# Mutating a minibinder against a SusC/RagA protein

The target is a TonB-linked outer membrane protein of the SusC/RagA family from Sphingobacterium, possibly just one domain of it.

Target sequence: MILRNPIFYILILTHISCNSANNFYQGKVLDENDKPIQGVTIFEEERKNSSTATTDSTGYFRLPRSPEWLGNLIFIKEGFKPDTIPSVRSQAGERIKYYFIENDTTVVRLKYAVADMLIGLNVRHFPIMDSTNFDNFENSGEPDTQGFLKRIKFDPKCKDAMNFRLHYKIPFSENFAAIVVSYQCGANELFTTLITVNKENKIIDKLDIAYDEVAESAFGKTSKIEKDKITVTSSNWMEEKPIFKDETYVLERNGKFKYKAQL

Starting binder, 87 residues: EREAARELMRQARRVMKKVRDANLEFESSPDRDEDFEREFRRFMRESKRELERLYREFLEELRKGADEGDLKLLRILKYQMKMFEEF

Co-folded model of the target and the binder:
Amino acid sequence: MILRNPIFYILILTHISCNSANNFYQGKVLDENDKPIQGVTIFEEERKNSSTATTDSTGYFRLPRSPEWLGNLIFIKEGFKPDTIPSVRSQAGERIKYYFIENDTTVVRLKYAVADMLIGLNVRHFPIMDSTNFDNFENSGEPDTQGFLKRIKFDPKCKDAMNFRLHYKIPFSENFAAIVVSYQCGANELFTTLITVNKENKIIDKLDIAYDEVAESAFGKTSKIEKDKITVTSSNWMEEKPIFKDETYVLERNGKFKYKAQL
Amino acid sequence: EREAARELMRQARRVMKKVRDANLEFESSPDRDEDFEREFRRFMRESKRELERLYREFLEELRKGADEGDLKLLRILKYQMKMFEEF
């Protein structure tokens, strides 16, 4: 039995009236590649009884706005750096501009917490001899299960590269990270590469410092890493007397490797 | 060249590459405690035994019939064994 109660119609009209544009925060959360991030937790900073919201599969969130709150929103997800975003812009002598409003979608971009992926990585000190090969690489490096190399867009020598491992860090500089990694190109080739990464988690440069192959077992690389130079030794064991060739590099302050011609 | 003889040569190269790498690491280490030296000498003895086993197996493959490629591989293996004795 449908009751035509005038109180019911008044409540509907007042409820529609209460749907003003500023009752909720609304926005999207994307990663550094502009892909949506699901499962980000959002809340008002330092609010004891603040509600929370979680982003959906499109990166969209909707969070109730506390009355008269003009503070910051906190954005948190495992694997990403937390971010704190003002809900308003306020300048002296100007009107307050609200962010995250219903009719103007605000976009937040979270950065990956790639430094947390390296916390447990062994640190080695000069001088370092690297002779990574198929017999020792599993003991000297751990699988890149968290996808660190993919997130920094490491470019291996082959499209079918597999079995990525992180080996150690080298304290060359406070201005960039120096990391030794390995991977396979097919079943028979193992590359070991020293990479330098800036504070924005972008690769500056790379240098192959070891190599092993098991098709002929005749070719290889090893290296000696010192503060002021890196010596890479290539070997060829095909003939009766093996042939060795040294190449010397300097790691510059900007994180780039410079080849030094030998006399 | 026979596939069995070529496989023995690949194994011998692998032993010699690891021996050279270990020797360079040992010579370059400033702090060599007794455990490090003991492990290095054990590795060198085990590697010598493995290289001698591969040499004996290579000679047995030649007794089944040797071609000119096999004789070249024999010269390479003999040089590698001599090179090892210098470590």

The binder's first and third helices face a site made largely of loops. On the target side, acidic residues such as Asp135, Asp212, Glu216 and Glu239 lie alongside the aromatic Trp237 and Phe244. All structures and binding outcomes here are computed, not measured. Each mutant is built on the working design, the best so far, and compared with it.

## Arg10Val + Arg13Trp

Both binder arginines sit in helix 1 and touch the target's Glu216. Arg13 forms a salt bridge with it and hydrogen-bonds to the backbones of Glu216 and Trp237. Taken together, these mutations appear to strongly disfavor binding. No reliable complex emerges, perhaps because hydrophobic side chains replace positive charges beside an acidic loop.

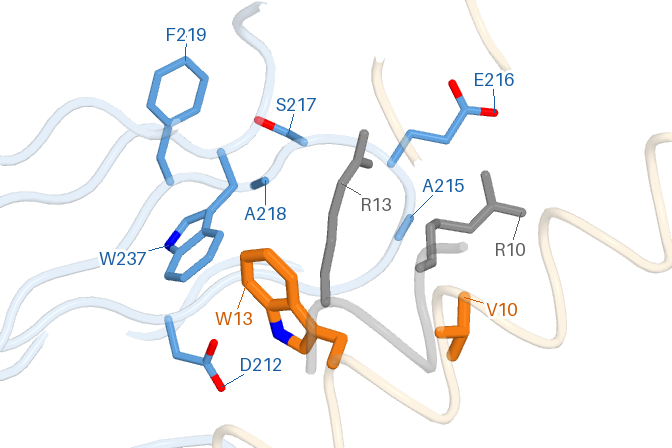
Arg10Val and Arg13Trp near Glu216 and Trp237, with old side chains gray, new ones orange and target residues blue. Here and below, any dashes link polar atoms that lie close in one sampled model; a bond that most other predictions lack is treated as absent in the text.

## Ile76Val

Ile76, in helix 3, rests against the target's Glu239 and Glu240. Against the working design, Ile76Val likely ties on binding. The shorter valine reaches only Glu240, suggesting that the Glu239 contact adds little. Isoleucine stays.

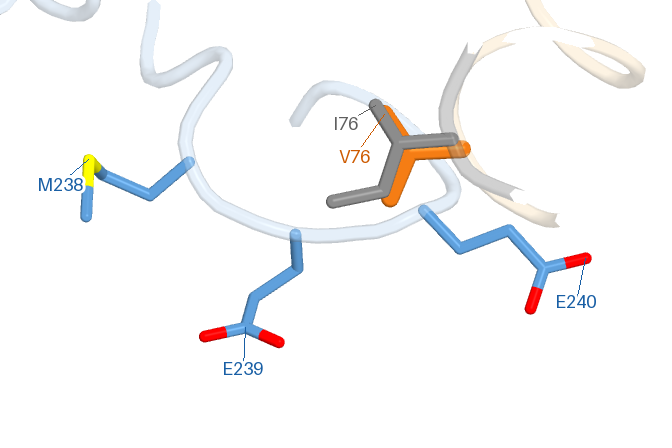
Ile76Val beside Glu239 and Glu240.

## Lys17Phe + Asp21Leu + Ile76Arg + Tyr79Phe

Lys17 pairs with the target's Asp212 and hydrogen-bonds to the backbones of Ser217 and Phe219. Asp21 touches Ser131, while Ile76 and Tyr79 line the Glu239–Lys241 stretch. In this mutant, interaction with the target is predicted to be heavily disfavored. The model cannot place the binder with confidence. Losing lysine's polar bonds is a plausible cause, though any of the four mutations could contribute.

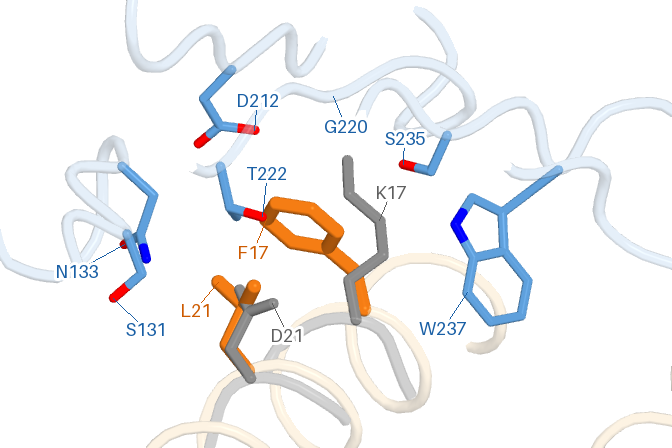
Lys17Phe and Asp21Leu near Ser131, Asp212 and Trp237.

## Arg10Met

Arg10 lies against the target's Glu216. Taken on its own, Arg10Met appears to disfavor binding severely, leaving no dependable binding mode. Methionine is long and flexible but neutral, so the charge probably matters here, which would also fit the earlier valine mutant.

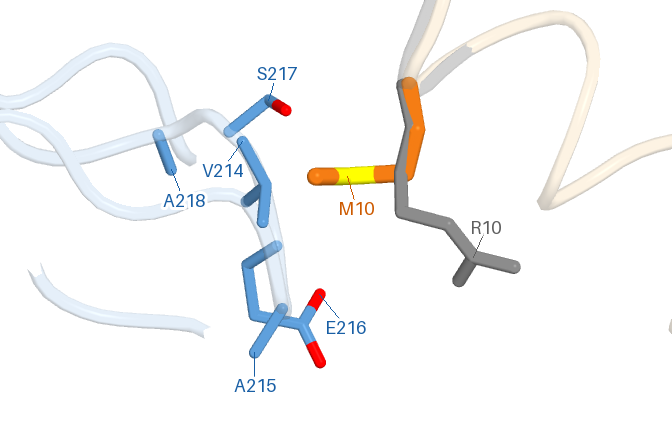
Arg10Met overlaid on the earlier design's pose, near Val214 through Ala218.

## Arg6Phe + Arg75Glu + Ile76Met + Tyr79Arg

Arg6 has no stable target contact. In helix 3, Arg75 grazes the target's Glu240, Ile76 meets Glu239 and Glu240, and Tyr79 meets Glu240 and Lys241. Against the working design, this set likely loses on binding by a wide margin. The prediction does not settle on an arrangement. Glu75 might repel Glu240, and Arg79 might repel Lys241, but neither is tested alone.

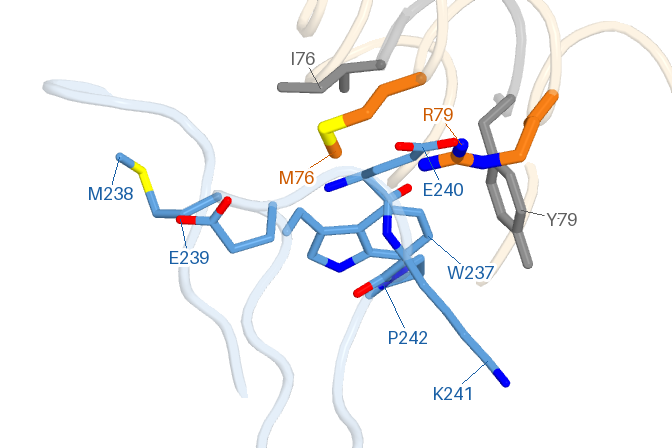
Ile76Met and Tyr79Arg overlaid on the earlier design's pose, along Trp237 through Pro242.

## Glu25Gln

Glu25, farther along helix 1, makes no lasting contact with the target. With Glu25Gln, interaction is expected to be favored. Glutamine leans on the target's Met129 and hydrogen-bonds to Ser131. A neutral amide can donate hydrogen bonds and probably suits this acidic target better than a carboxylate. This mutant becomes the working design.

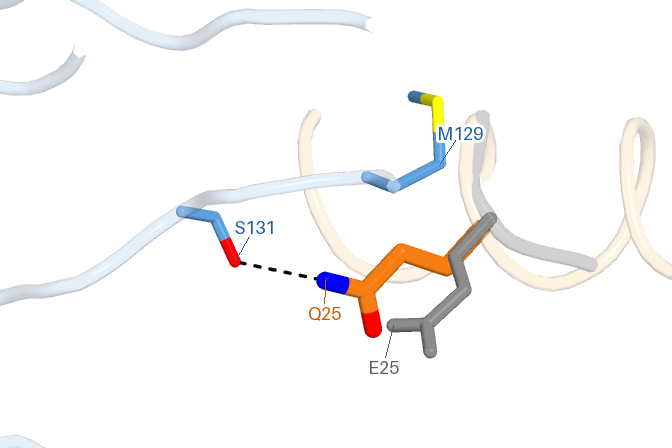
Glu25Gln beside Met129 and Ser131.

## Arg20Tyr

Arg20 lies across the target's Trp237 and Phe244. Taken on its own, Arg20Tyr appears to disfavor binding. Tyrosine keeps both partners and the binder's Leu24 gains Met129, but the Lys17–Ser217 and Gln25–Ser131 hydrogen bonds disappear. The ring may shift the helix in this particular design. Arginine stays.

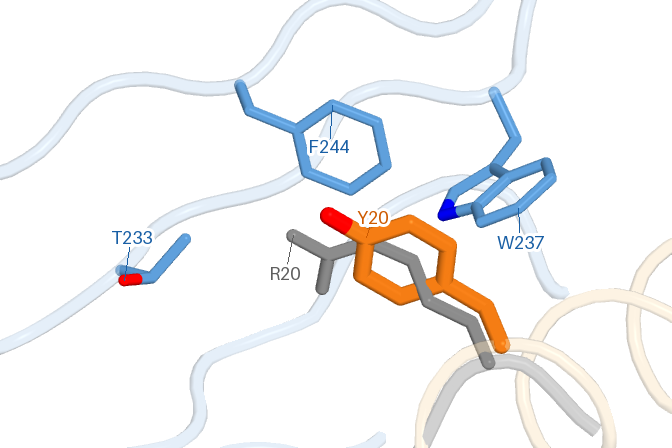
Arg20Tyr near Thr233, Trp237 and Phe244.

## Arg13Val

In the working design, Arg13 salt-bridges to the target's Glu216, hydrogen-bonds to the backbones of Glu216, Trp237 and Met238, and touches Ser217 and Ala218. Against that design, Arg13Val likely loses on binding. Valine reaches only Trp237, and the binder's Lys72 also loses its salt bridge to Glu239. A short, nonpolar side chain seemingly cannot span the two loops.

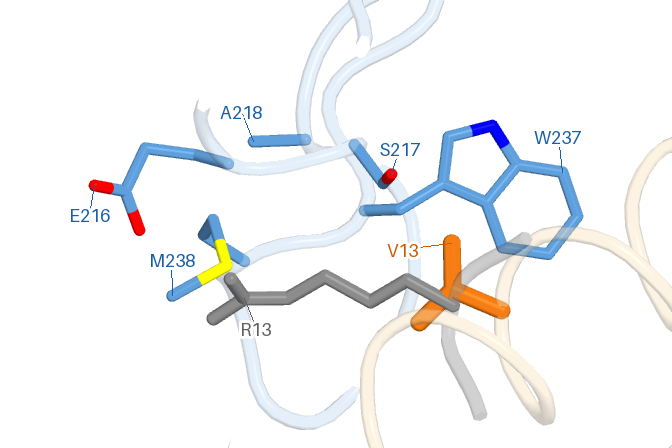
Arg13Val between the Glu216 and Trp237 loops.

## Arg13His

This mutation replaces the same loop-spanning arginine. With histidine here, interaction is predicted to be strongly disfavored. It still touches the target's Ser217, Ala218 and Trp237, and bonds to the Trp237 backbone, but loses Glu216. Both substitutions therefore point to arginine's reach and charge, although the contacts don't explain why histidine fares worse than valine.

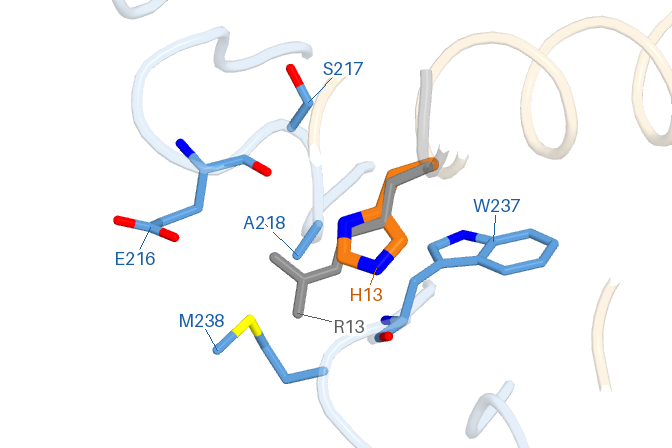
Arg13His among Glu216, Ser217, Trp237 and Met238.

## Arg2Ser + Asp21Val + Ser28Phe + Gln80Phe

Arg2 has no steady partner and Asp21 touches the target's Ser131. Ser28 in helix 1 only brushes Met129, as Gln80 in helix 3 does Trp237. Taken together, these mutations appear to favor binding.

Phe28 spreads over Pro127, Ile128, Met129 and Lys224, Phe80 settles against Trp237, and Val21 keeps Ser131. Elsewhere, Lys17 trades its backbone bond at Ser217 for one at Glu213, Arg20 bonds to Thr222, and Arg13 loosens its hold on Trp237 and Met238. Added hydrophobic burial is a likely explanation, though the credit belongs to the set. All four carry forward.

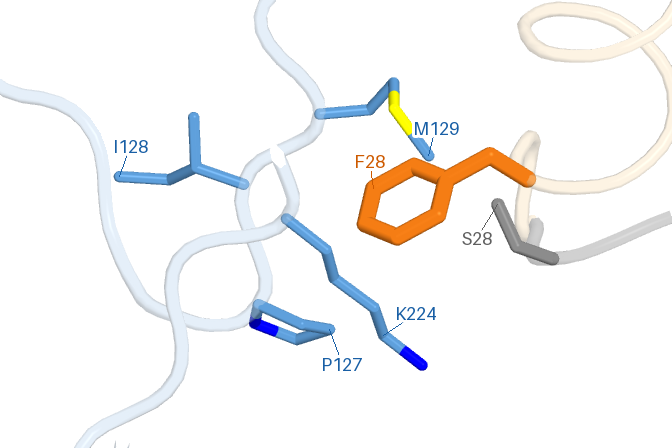
Ser28Phe beside Pro127, Ile128, Met129 and Lys224.

## Phe28Asn

Phe28 now covers the target's Pro127–Met129 patch and Lys224. Against the working design, Phe28Asn likely loses on binding. Asparagine retains only Met129, and the binder's Leu24 slips off Thr222, although Arg13 recovers contacts with Trp237 and Met238. This single change suggests that the patch prefers a large hydrophobic side chain, so phenylalanine stays.

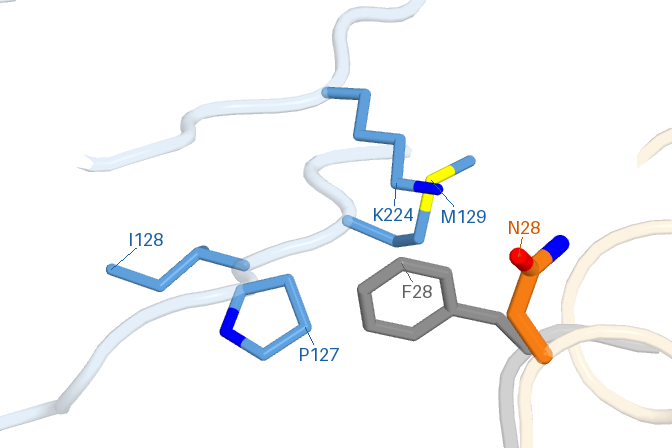
Phe28Asn beside Pro127, Ile128, Met129 and Lys224.

## Arg20Tyr + Glu86Asp

Arg20 now bonds to the target's Thr222 as well as touching Trp237 and Phe244, while Glu86, in the binder's tail, has no regular partner. In this mutant, interaction is expected to be essentially unaffected. Tyrosine keeps the aromatic contacts but drops the hydrogen bond. Its earlier cost may depend on the surrounding sequence, or Asp86 may offset it. Neither mutation is kept.

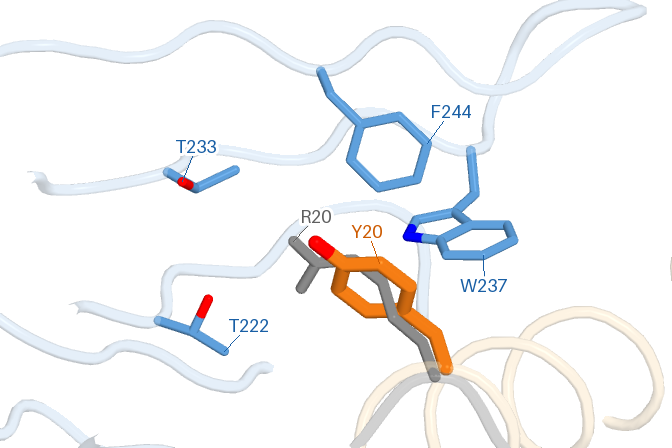
Arg20Tyr near Thr222, Thr233, Trp237 and Phe244.

## Phe36Leu + Leu73Asn

Neither Phe36 in helix 2 nor Leu73 in helix 3 holds a contact with the target. Taken together, the two mutations appear to favor binding. The new residues make no steady contact either. Arg13 regains Met238 but leaves Ala218, Arg20 loses its Thr222 bond, and Met83 leaves Trp237. These shifts don't explain the gain, which may come from how the binder's helices fit together. Both mutations carry forward.

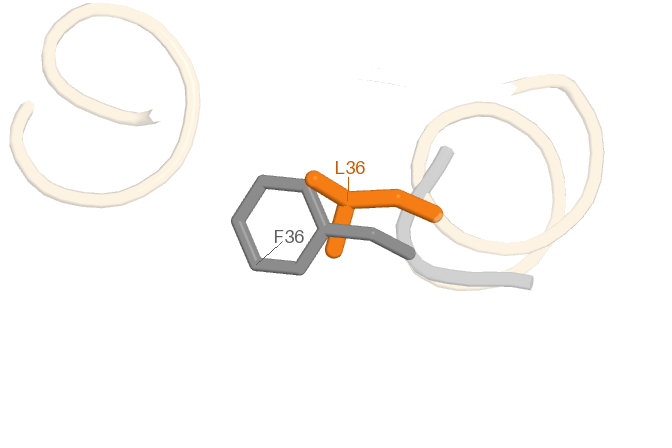
Phe36Leu, with no target residue close enough to draw.

## Asp31Gly + Arg32Gly + Ala66Ser + Asp70Ser

Asp31, Arg32 and Ala66 lie in binder loops and Asp70 in helix 3, all without stable target contacts. Against the working design, this set likely ties on binding. The replacements also stay off the interface, which probably explains the tie, and Arg14 merely adds a contact with the target's Ser217. The working design stands.

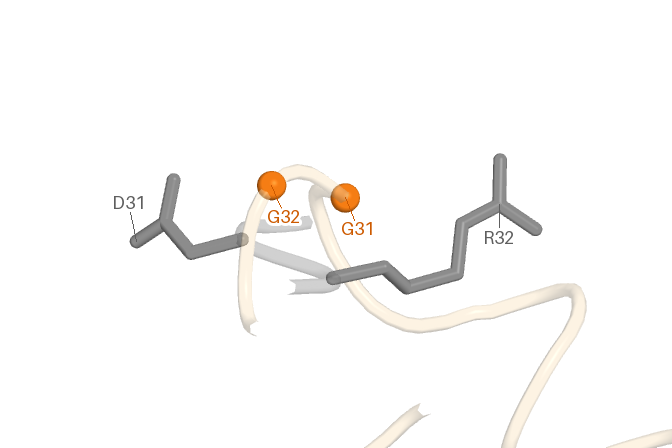
Asp31Gly and Arg32Gly, with no target residue close enough to draw.

## What this target wants

The best design carries Arg2Ser + Asp21Val + Glu25Gln + Ser28Phe + Phe36Leu + Leu73Asn + Gln80Phe. Its modelled interface is confident, and it is predicted to bind far better than the start.

Final binder: ESEAARELMRQARRVMKKVRVANLQFEFSPDRDEDLEREFRRFMRESKRELERLYREFLEELRKGADEGDLKNLRILKYFMKMFEEF

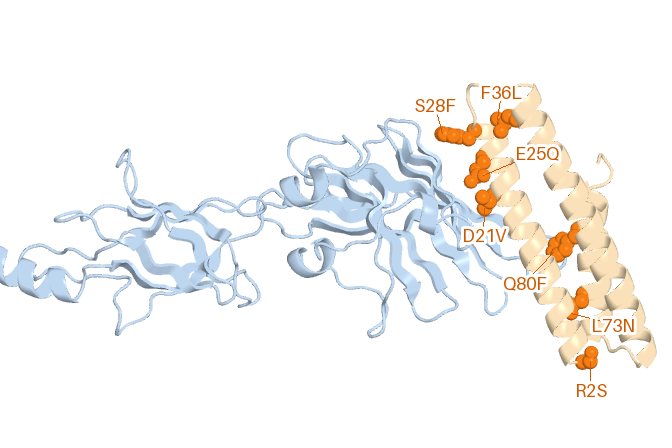
The final complex, with the target pale blue, the binder pale orange and side chains that differ from the start as orange spheres.

The predictions favor a positively charged face on helix 1. The clearest cases are the binder's Arg10 and Arg13, both paired with the target's Glu216 in the final model. Arg14, Lys17 and Lys18 cover Asp135 and Asp212, while Lys72 and Arg75 in helix 3 meet Glu239 and Glu240, though none of these is mutated alone.

Beyond the charges, the predictions favor a neutral hydrogen-bonding side chain at binder position 25 for the target's Ser131, and a large hydrophobic one at 28 for the Pro127–Met129 patch. The binder's Met16, Arg20 and Phe80 surround Trp237, and position 76 accepts isoleucine or valine.

The changes to avoid, by these predictions, are removing arginine at 10 or 13, restoring the acid at 25, and placing a small polar residue at 28. Tyrosine at 20 offers no predicted gain.